Antibody Fv variants against a HicB-like antitoxin

The target was a bacterial protein containing a HicB-like antitoxin domain, of the kind found in toxin-antitoxin systems. Its binding site covered a set of strands, the adjoining loops and a helical surface, with exposed hydrophobic side chains among many acidic ones.

Target sequence: MKRPERYAYPAVFTTDGSGWEVVFPDLENCFTAAESLEEAILEAEGVLEDCLYFREVQKDLIPPPTPLGRLAAPEGGLVQLVVADMPPVRRAWSRKAVKKTLTIPAWMEEELKKRDDVNVSAILQEALQQKLNLRAPVL

Starting Fv: VH: QITLKESGPTLVKPTQTLTLTCTFSGFSSFLDLLLVSWIRQPPGKALEWLASITRYGGKFNNPSLKSRLTVTKDTSKNQVVLTMTNMDPVDTATYYCARAEKRGYQENTFDVWGQGTLVTVSS VL: DIQMTQSPSSLSTSVGDRVTITCRASQGVVILLAWYQQKPGKAPKLLIYAADNLESGVASRFSGSGSGTDFTFTISSLQPEDVATYFCQQYYSYPPTFGQGTKLEIK

Folding the sequences together gives this model.
Amino acid sequence: MKRPERYAYPAVFTTDGSGWEVVFPDLENCFTAAESLEEAILEAEGVLEDCLYFREVQKDLIPPPTPLGRLAAPEGGLVQLVVADMPPVRRAWSRKAVKKTLTIPAWMEEELKKRDDVNVSAILQEALQQKLNLRAPVL
Amino acid sequence: QITLKESGPTLVKPTQTLTLTCTFSGFSSFLDLLLVSWIRQPPGKALEWLASITRYGGKFNNPSLKSRLTVTKDTSKNQVVLTMTNMDPVDTATYYCARAEKRGYQENTFDVWGQGTLVTVSS
Amino acid sequence: DIQMTQSPSSLSTSVGDRVTITCRASQGVVILLAWYQQKPGKAPKLLIYAADNLESGVASRFSGSGSGTDFTFTISSLQPEDVATYFCQQYYSYPPTFGQGTKLEIK
């Protein structure tokens, strides 16, 4: 079966005037908060993307969205559809860094401690790309 | 800087209702109180999550205890209150309140805990 | 509910040794797994979240790895202050659930 390219779910935005909370009634453990409505809308997109991605990976049931008209807006708040565009989300997760446990001589570690401008992970990635004749994906 | 403290009775008789209060202090930002939870630990046993409440009143209860639990909050007093009905000796445990910090994706990890309060249920 | 099973239930080893504790989930949790330390009479302390992310202020000798159902917690070189009980916790689905704990002692 083909995974959907996009999902749309209703979110309930609630406020007491000092900030905003977002809850997705159809998705367990899918909520966030922000100081402004604009931030809350952006946070809602991000959290929806992650909640859906984790369910896709687990092959868990993704419940159908509740129709928007069946939800009542809280006082001072709103109900709105949030769209998740999944291909970029799936690509970002496939590029996630994997930890590797390595050892280096103690004298090298002491030299690294003297500096704060050395990114060991970036140096390792560059060296591996060259050794394995690879090119980094554009993020 | 946020601190949490549990308060309430330490001895409860079977069938009675337990009421515990979590009081917060030391807030530094809006997100310090994203999710407040009640978690218990029977002596020598695993932690068990009971209930959570979000800043603006969203509530989550452990399904195995749902009919017995009520979680509420009083923002004017910086308090979250747990009520648990029909207490039984098996409910003897240390009860904690804890906070989950927002970390981009919604996470139910508990990074700040109260000291805990032991509640003994016996006749 | 997702059951979390830890191994071993207890462990006694020497200062400086590498300690490994495993946690198995009854269902996949992706990477939504945390590790806690609890000393006697104290509340748990969060050490690791998202399987392998070290909480701020936690010593670098602690680490985690894994995904799906099988997770590992490691202390690279045991210190005397690390005597405690260690728990895993999943937060993929409600209810969040905890492992039974691993009691760590020094010989």

Numbering is sequential along each chain and follows no antibody scheme. Binder residues are marked heavy or light, and all others belong to the target. At the start, heavy CDR-H1 and CDR-H2 covered the strands around Glu21, Phe31 and Ala33, while the light chain met the Glu28–Asn29 loop and the helical residues Phe54, Gln58 and Trp93. Each mutant was compared with the best design up to that point, called the parent sequence. All structures and binding effects were computed, and none was tested experimentally.

1. Light p.Tyr91Gln changed a CDR-L3 residue whose backbone hydrogen-bonded to Asn29. The predicted outcome was essentially no change in binding, and the parent sequence stayed. Glutamine made the same bond, which suggested that this main-chain contact did not need the aromatic ring.

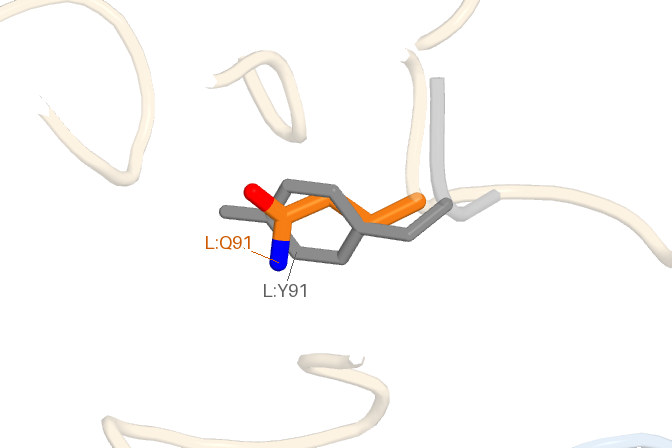
Light p.Tyr91Gln, with the old side chain gray and the new one orange; target residues, blue in the close-ups, are too distant to appear here. In every panel, a dashed line is a polar contact in that particular model; a bond that most other predictions lack is treated as absent in the text.

2. Light p.Val29Ser replaced a CDR-L1 valine that only grazed Gln58. Carrying it, the Fv was predicted to bind far more weakly than the parent sequence, which was retained. The mutant could not be placed reliably on the target, so its contacts offered no explanation. Possibly the valine supported the loop from within, a job for which a small polar serine is poorly suited.

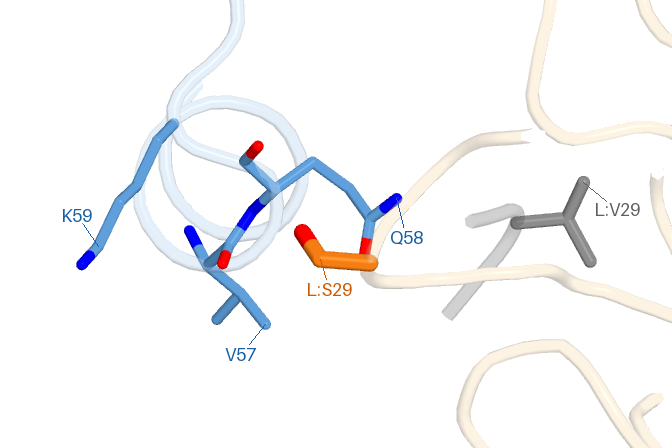
Light p.Val29Ser laid onto the parent's pose, beside target Val57, Gln58 and Lys59.

3. Light p.Ser93Asp altered a CDR-L3 serine with no persistent target contact. The calculations indicated that it disfavored complex formation, and it was dropped. Aspartate found no lasting partner either. Repulsion from nearby Glu28 was a plausible cause, since charges act without touching, but no direct contact accounted for the loss.

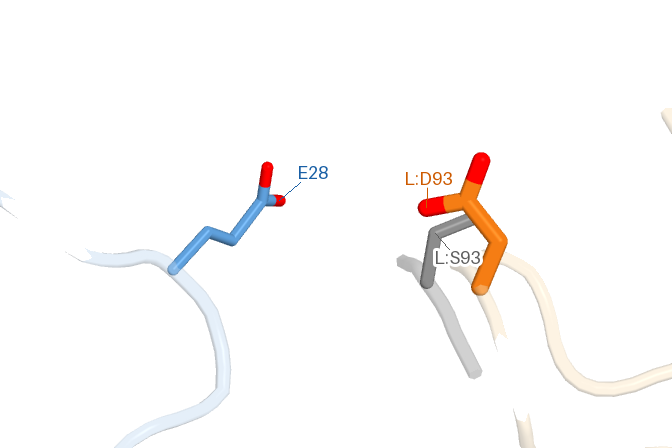
Light p.Ser93Asp with target Glu28.

4. Light-chain residues were unchanged in the mutant heavy p.Gly58Tyr, which placed a ring at a CDR-H2 glycine that had no regular contact with the target. With this replacement, the parent sequence was predicted to be outperformed by a wide margin, and the mutant became the new parent. Tyrosine hydrogen-bonded to Thr14 and lay against Glu21 and Val23, while the backbone of heavy Arg55 gained a hydrogen bond to Glu21. Covering unused strand surface probably helped, and losing a flexible glycine may also have steadied the loop.

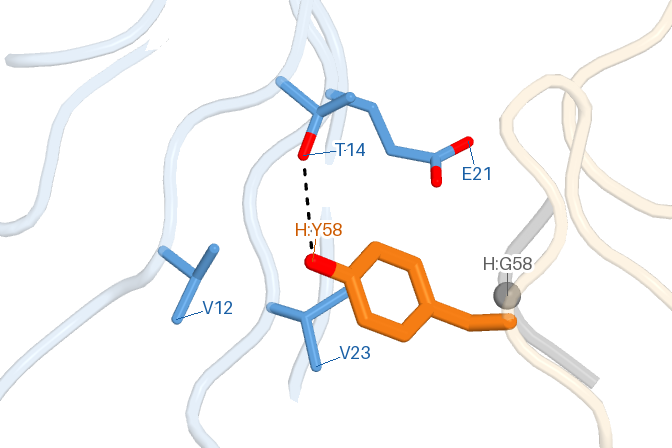
Heavy p.Gly58Tyr with target Val12, Thr14, Glu21 and Val23.

5. Heavy p.Leu31Phe enlarged a CDR-H1 residue resting on Ala33. The computed binding call was about unchanged, so leucine stayed. Phenylalanine spread across Ala33, Ala34 and Glu35, and heavy Arg55 picked up a hydrogen bond to Ser18. The broader contact apparently added little to what leucine already provided.

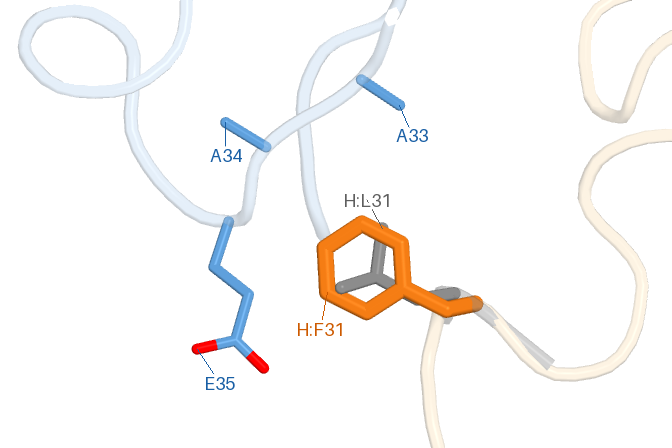
Heavy p.Leu31Phe near target Ala33, Ala34 and Glu35, with the old binder laid onto the new pose.

6. Light p.Tyr92Trp replaced a CDR-L3 tyrosine that nestled against Phe54, Gln58 and Asp60, hydrogen-bonded to Asp60, and bonded to Asn29 through its backbone. I judged it a major loser on predicted binding, and it was not kept. Tryptophan touched Phe54, Val57 and Gln58 but made neither bond, and the pose shifted. Heavy Phe60 gained contact with Asn29, but the salt bridge from heavy Lys102 to Glu43 disappeared, as did the hydrogen bonds from heavy Asn108 to Asn29 and from the light Gly28 backbone to Gln58. The larger ring, lacking tyrosine's hydroxyl, seemed to fit only by disturbing both chains.

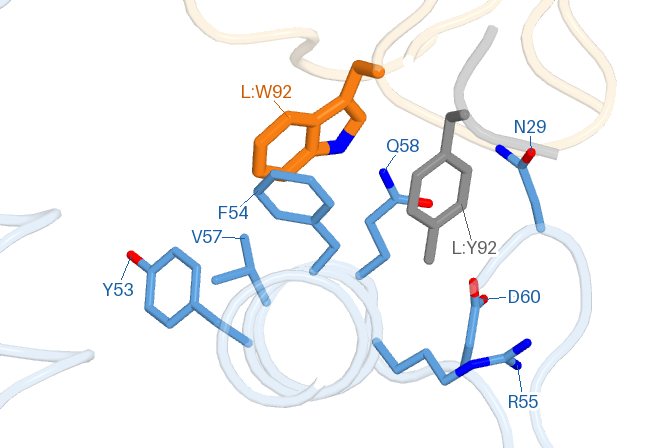
Light p.Tyr92Trp among target residues including Asn29, Phe54, Val57, Gln58 and Asp60.

7. Heavy p.Glu107Asp shortened a CDR-H3 side chain that just brushed Phe31. The modelled result was no real change in binding, and the parent sequence stood. Aspartate kept the charge but had no consistent target contact, so that marginal touch was probably worth little.

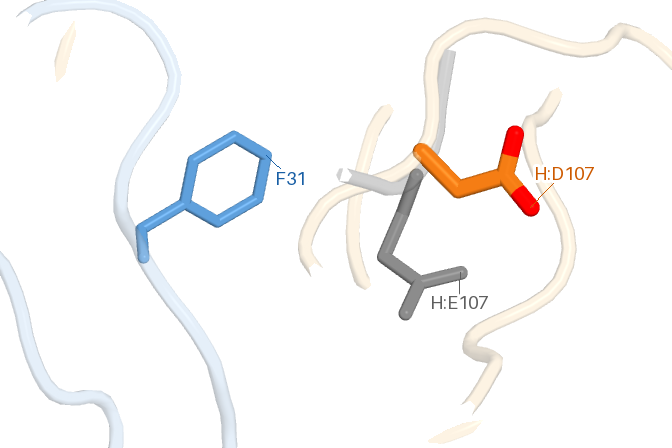
Heavy p.Glu107Asp with target Phe31.

8. Heavy p.Tyr58Val removed the ring that bonded to Thr14 and lay against Glu21 and Val23. With valine, the Fv was expected to bind much like the parent sequence, which kept its tyrosine. Valine retained only the Val23 contact, and heavy Arg55 gained a hydrogen bond to Ser18. This suggested that covering Val23, or simply replacing glycine, mattered more than the Thr14 bond, although the new bond may have compensated.

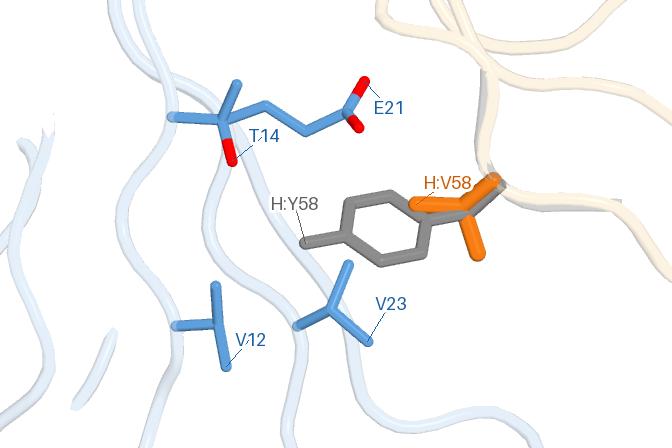
Heavy p.Tyr58Val with target Val12, Thr14, Glu21 and Val23.

9. Light p.Tyr94Leu changed a CDR-L3 residue lying against Glu28 and Asn29. The calculations found it roughly neutral toward complex formation, and it was not carried forward. Leucine touched the same residues and added a backbone hydrogen bond to Glu28. An aliphatic side chain apparently covered this loop as well as an aromatic one.

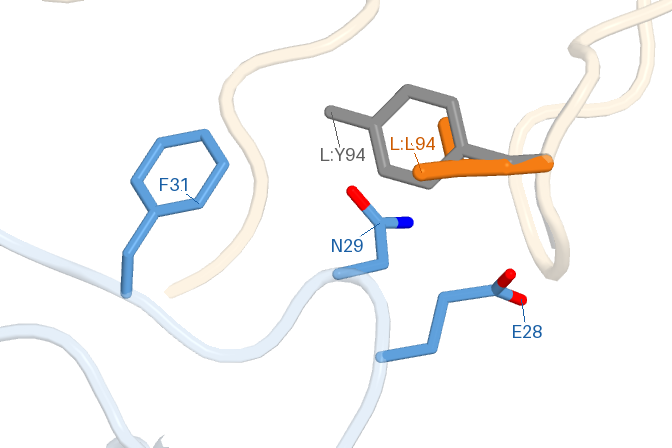
Light p.Tyr94Leu with target Glu28, Asn29 and Phe31.

10. Light p.Tyr91Ser put a much smaller residue where tyrosine's backbone bonded to Asn29. With this replacement, the parent sequence was roughly matched in predicted binding, and it remained in place. Serine preserved the bond, as glutamine had, supporting the idea that the main chain did the work here.

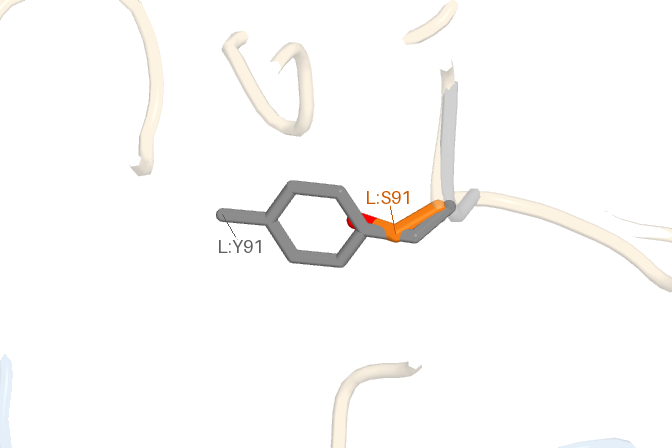
Light p.Tyr91Ser, with the old binder laid onto the new pose and no target residue near enough to draw.

11. Heavy p.Phe30Tyr added a hydroxyl to a CDR-H1 ring that, in the parent sequence, sat on Gly19, Trp20 and Ala33. The computed call was weakened binding, so phenylalanine stayed. Tyrosine lay along Ala33, Ala34 and Glu35 and hydrogen-bonded to the backbone of the last two. Satisfying the hydroxyl may have drawn the ring away from Gly19 and Trp20, and bonds that merely replace those to water need not repay lost packing.

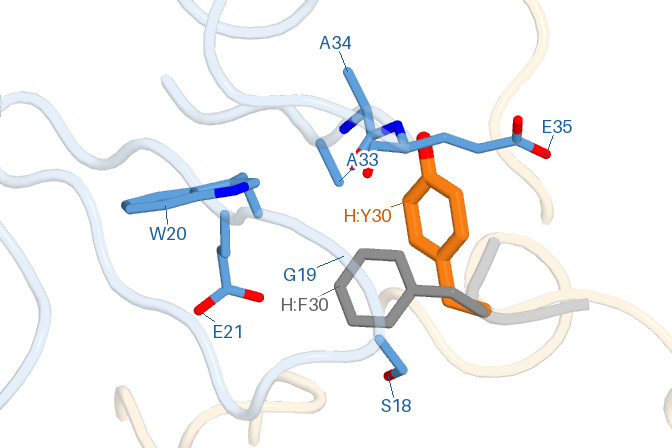
Heavy p.Phe30Tyr with target Ser18 to Glu21 and Ala33 to Glu35.

12. Light p.Pro96Leu replaced a CDR-L3 proline that had no sustained contact with the target. I counted it a winner for predicted binding, and it joined heavy Tyr58 in the parent sequence. Leucine also stayed off the target, but heavy Gln106 gained a hydrogen bond to the Asn29 backbone. The effect was presumably indirect: this part of CDR-L3 usually meets the heavy chain, so leucine may have adjusted how CDR-H3 sat.

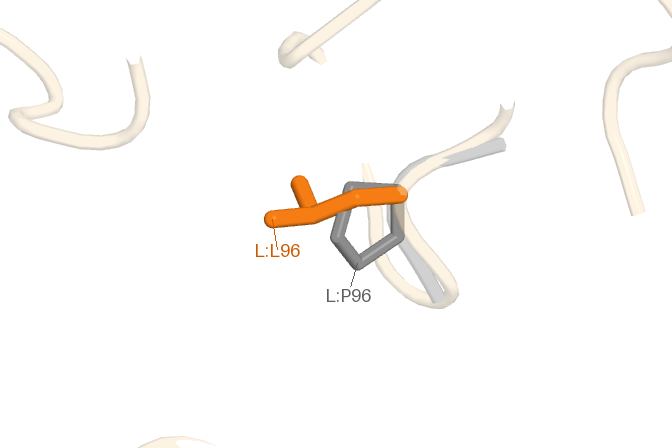
Light p.Pro96Leu, with no target residue near enough to draw.

13. Heavy p.Leu31Phe was tried again on the updated parent sequence, where leucine still rested on Ala33. The predicted outcome was no appreciable change, and leucine was retained. Phenylalanine now touched Ala34 and Glu35, while heavy Phe30 reached Ser18 and heavy Tyr105 reached Val47. In both backgrounds, the extra bulk seemed to rearrange contacts without net benefit.

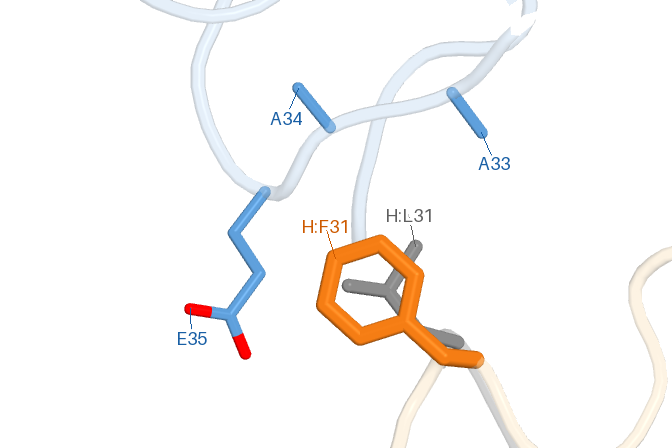
Heavy p.Leu31Phe with target Ala33, Ala34 and Glu35.

14. Light p.Tyr94Glu introduced an acid where tyrosine lay against Glu28 and Asn29. Carrying it, the Fv was expected to be a weaker binder than the parent sequence, and the mutant was set aside. Glutamate touched Glu28 and bonded to it through the backbone, but brought like charges together, and light Tyr92 lost its backbone bond to Asn29. Because leucine had been tolerated, charge repulsion was a likelier cause than loss of the ring.

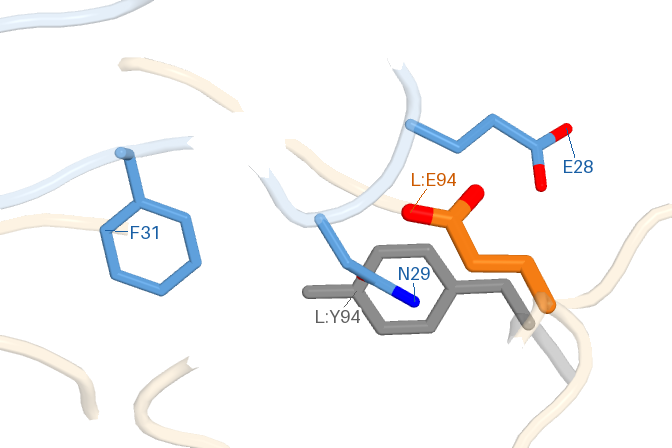
Light p.Tyr94Glu with target Glu28, Asn29 and Phe31.

15. Heavy p.Tyr56Leu replaced a CDR-H2 tyrosine that contacted Thr14, Thr15, Asp16, Gly19, Trp20 and Glu21. It also hydrogen-bonded to the Asp16 side chain, to the backbones of Asp16 and Gly19, and through its own backbone to Glu21. The calculations indicated that the replacement favored complex formation, and it entered the parent sequence. Leucine kept the packing against Thr14, Thr15, Asp16 and Glu21 but only the backbone bond to Glu21, while heavy Phe30 gained contact with Ser18 and Glu21. The smaller side chain may have let that neighboring ring settle in, outweighing the lost polar bonds.

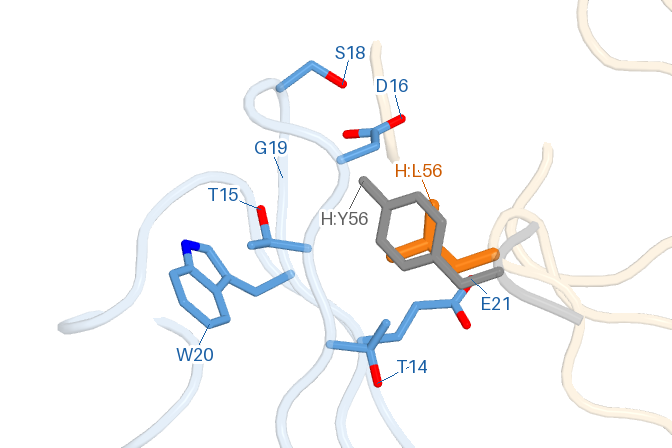
Heavy p.Tyr56Leu with target Thr14 to Asp16 and Ser18 to Glu21.

16. Heavy p.Leu34Ser shrank a CDR-H1 residue that leaned on Phe31. With serine there, modelled binding about equalled that of the parent sequence, which was kept. Serine only skimmed Glu21 and Ala33, and heavy Leu31 gained contact with Glu35. Other residues around Phe31, such as heavy Leu35 and heavy Phe60, may have made this leucine dispensable.

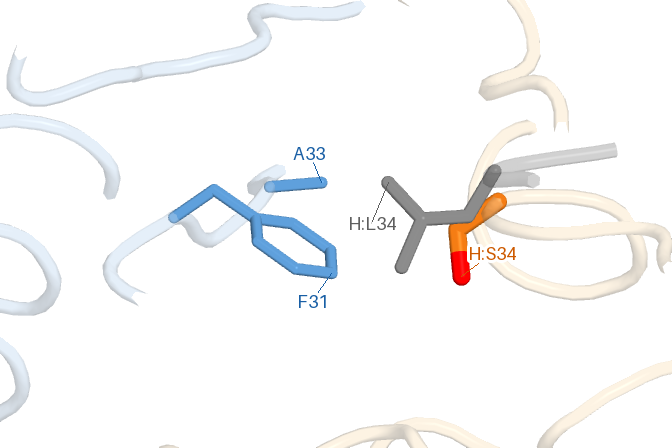
Heavy p.Leu34Ser with target Phe31 and Ala33.

17. Heavy p.Ser29Tyr enlarged a CDR-H1 residue in glancing contact with Glu35. The computed call was about unchanged, and serine stayed. Tyrosine made the same faint contact, suggesting a rim position with little for a larger side chain to grip.

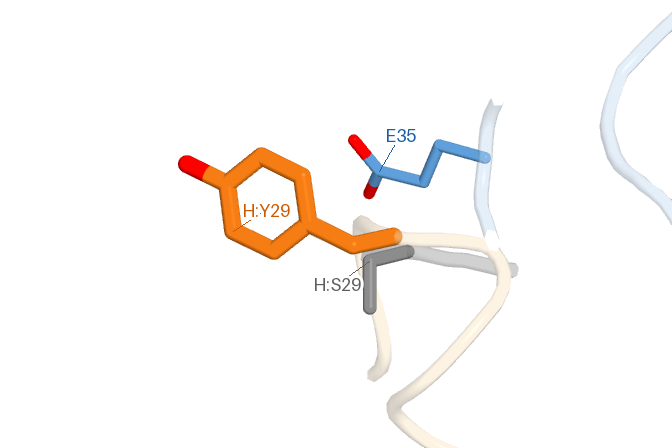
Heavy p.Ser29Tyr with target Glu35.

The best design overall was mutant 15, which combined heavy p.Gly58Tyr, light p.Pro96Leu and heavy p.Tyr56Leu. It was predicted to bind far better than the starting Fv, and its interface was modelled with confidence.

Final Fv: VH: QITLKESGPTLVKPTQTLTLTCTFSGFSSFLDLLLVSWIRQPPGKALEWLASITRLGYKFNNPSLKSRLTVTKDTSKNQVVLTMTNMDPVDTATYYCARAEKRGYQENTFDVWGQGTLVTVSS VL: DIQMTQSPSSLSTSVGDRVTITCRASQGVVILLAWYQQKPGKAPKLLIYAADNLESGVASRFSGSGSGTDFTFTISSLQPEDVATYFCQQYYSYPLTFGQGTKLEIK

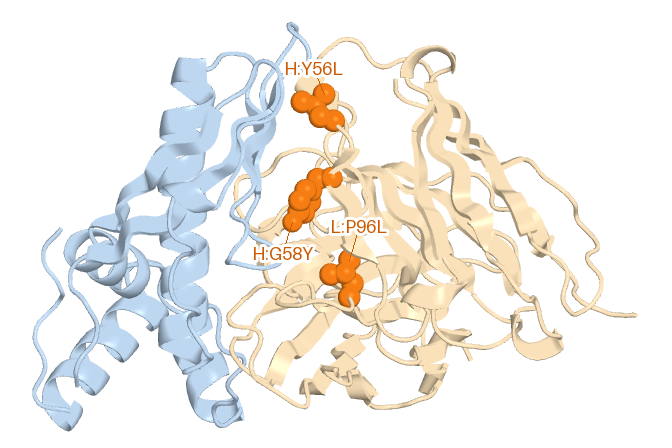
The whole final complex, with the target pale blue, the binder pale orange and the side chains that differ from the start as orange spheres.

On the target's strands and adjacent loop, the predictions favored well-fitted hydrophobic packing over additional hydrogen bonds. That meant phenylalanine at heavy 30 and leucine at heavy 56, each preferred to tyrosine, and a side chain at heavy 58 able to cover Val23, with tyrosine or valine serving about equally. In the final model, heavy Thr54 and the backbones of heavy Arg55 and Leu56 held Glu21, while heavy Leu35 and Phe60 helped cover Phe31.

On the helical side, the predictions favored tyrosine at light 92, where it could both lie against Phe54 and bond to Asp60. Light Val30 and Leu32 added packing on Phe54, and heavy Lys102 paired with Glu43, though these positions were never varied. Valine at light 29 and leucine at light 96 were also preferred, probably as structural support. Light 91 and heavy 29, 31, 34 and 107 tolerated the replacements tried, and light 94 accepted tyrosine or leucine.

The predictions argued against acids at light 93 or 94 near Glu28, tryptophan at light 92, serine at light 29, a ring hydroxyl at heavy 30 and glycine at heavy 58.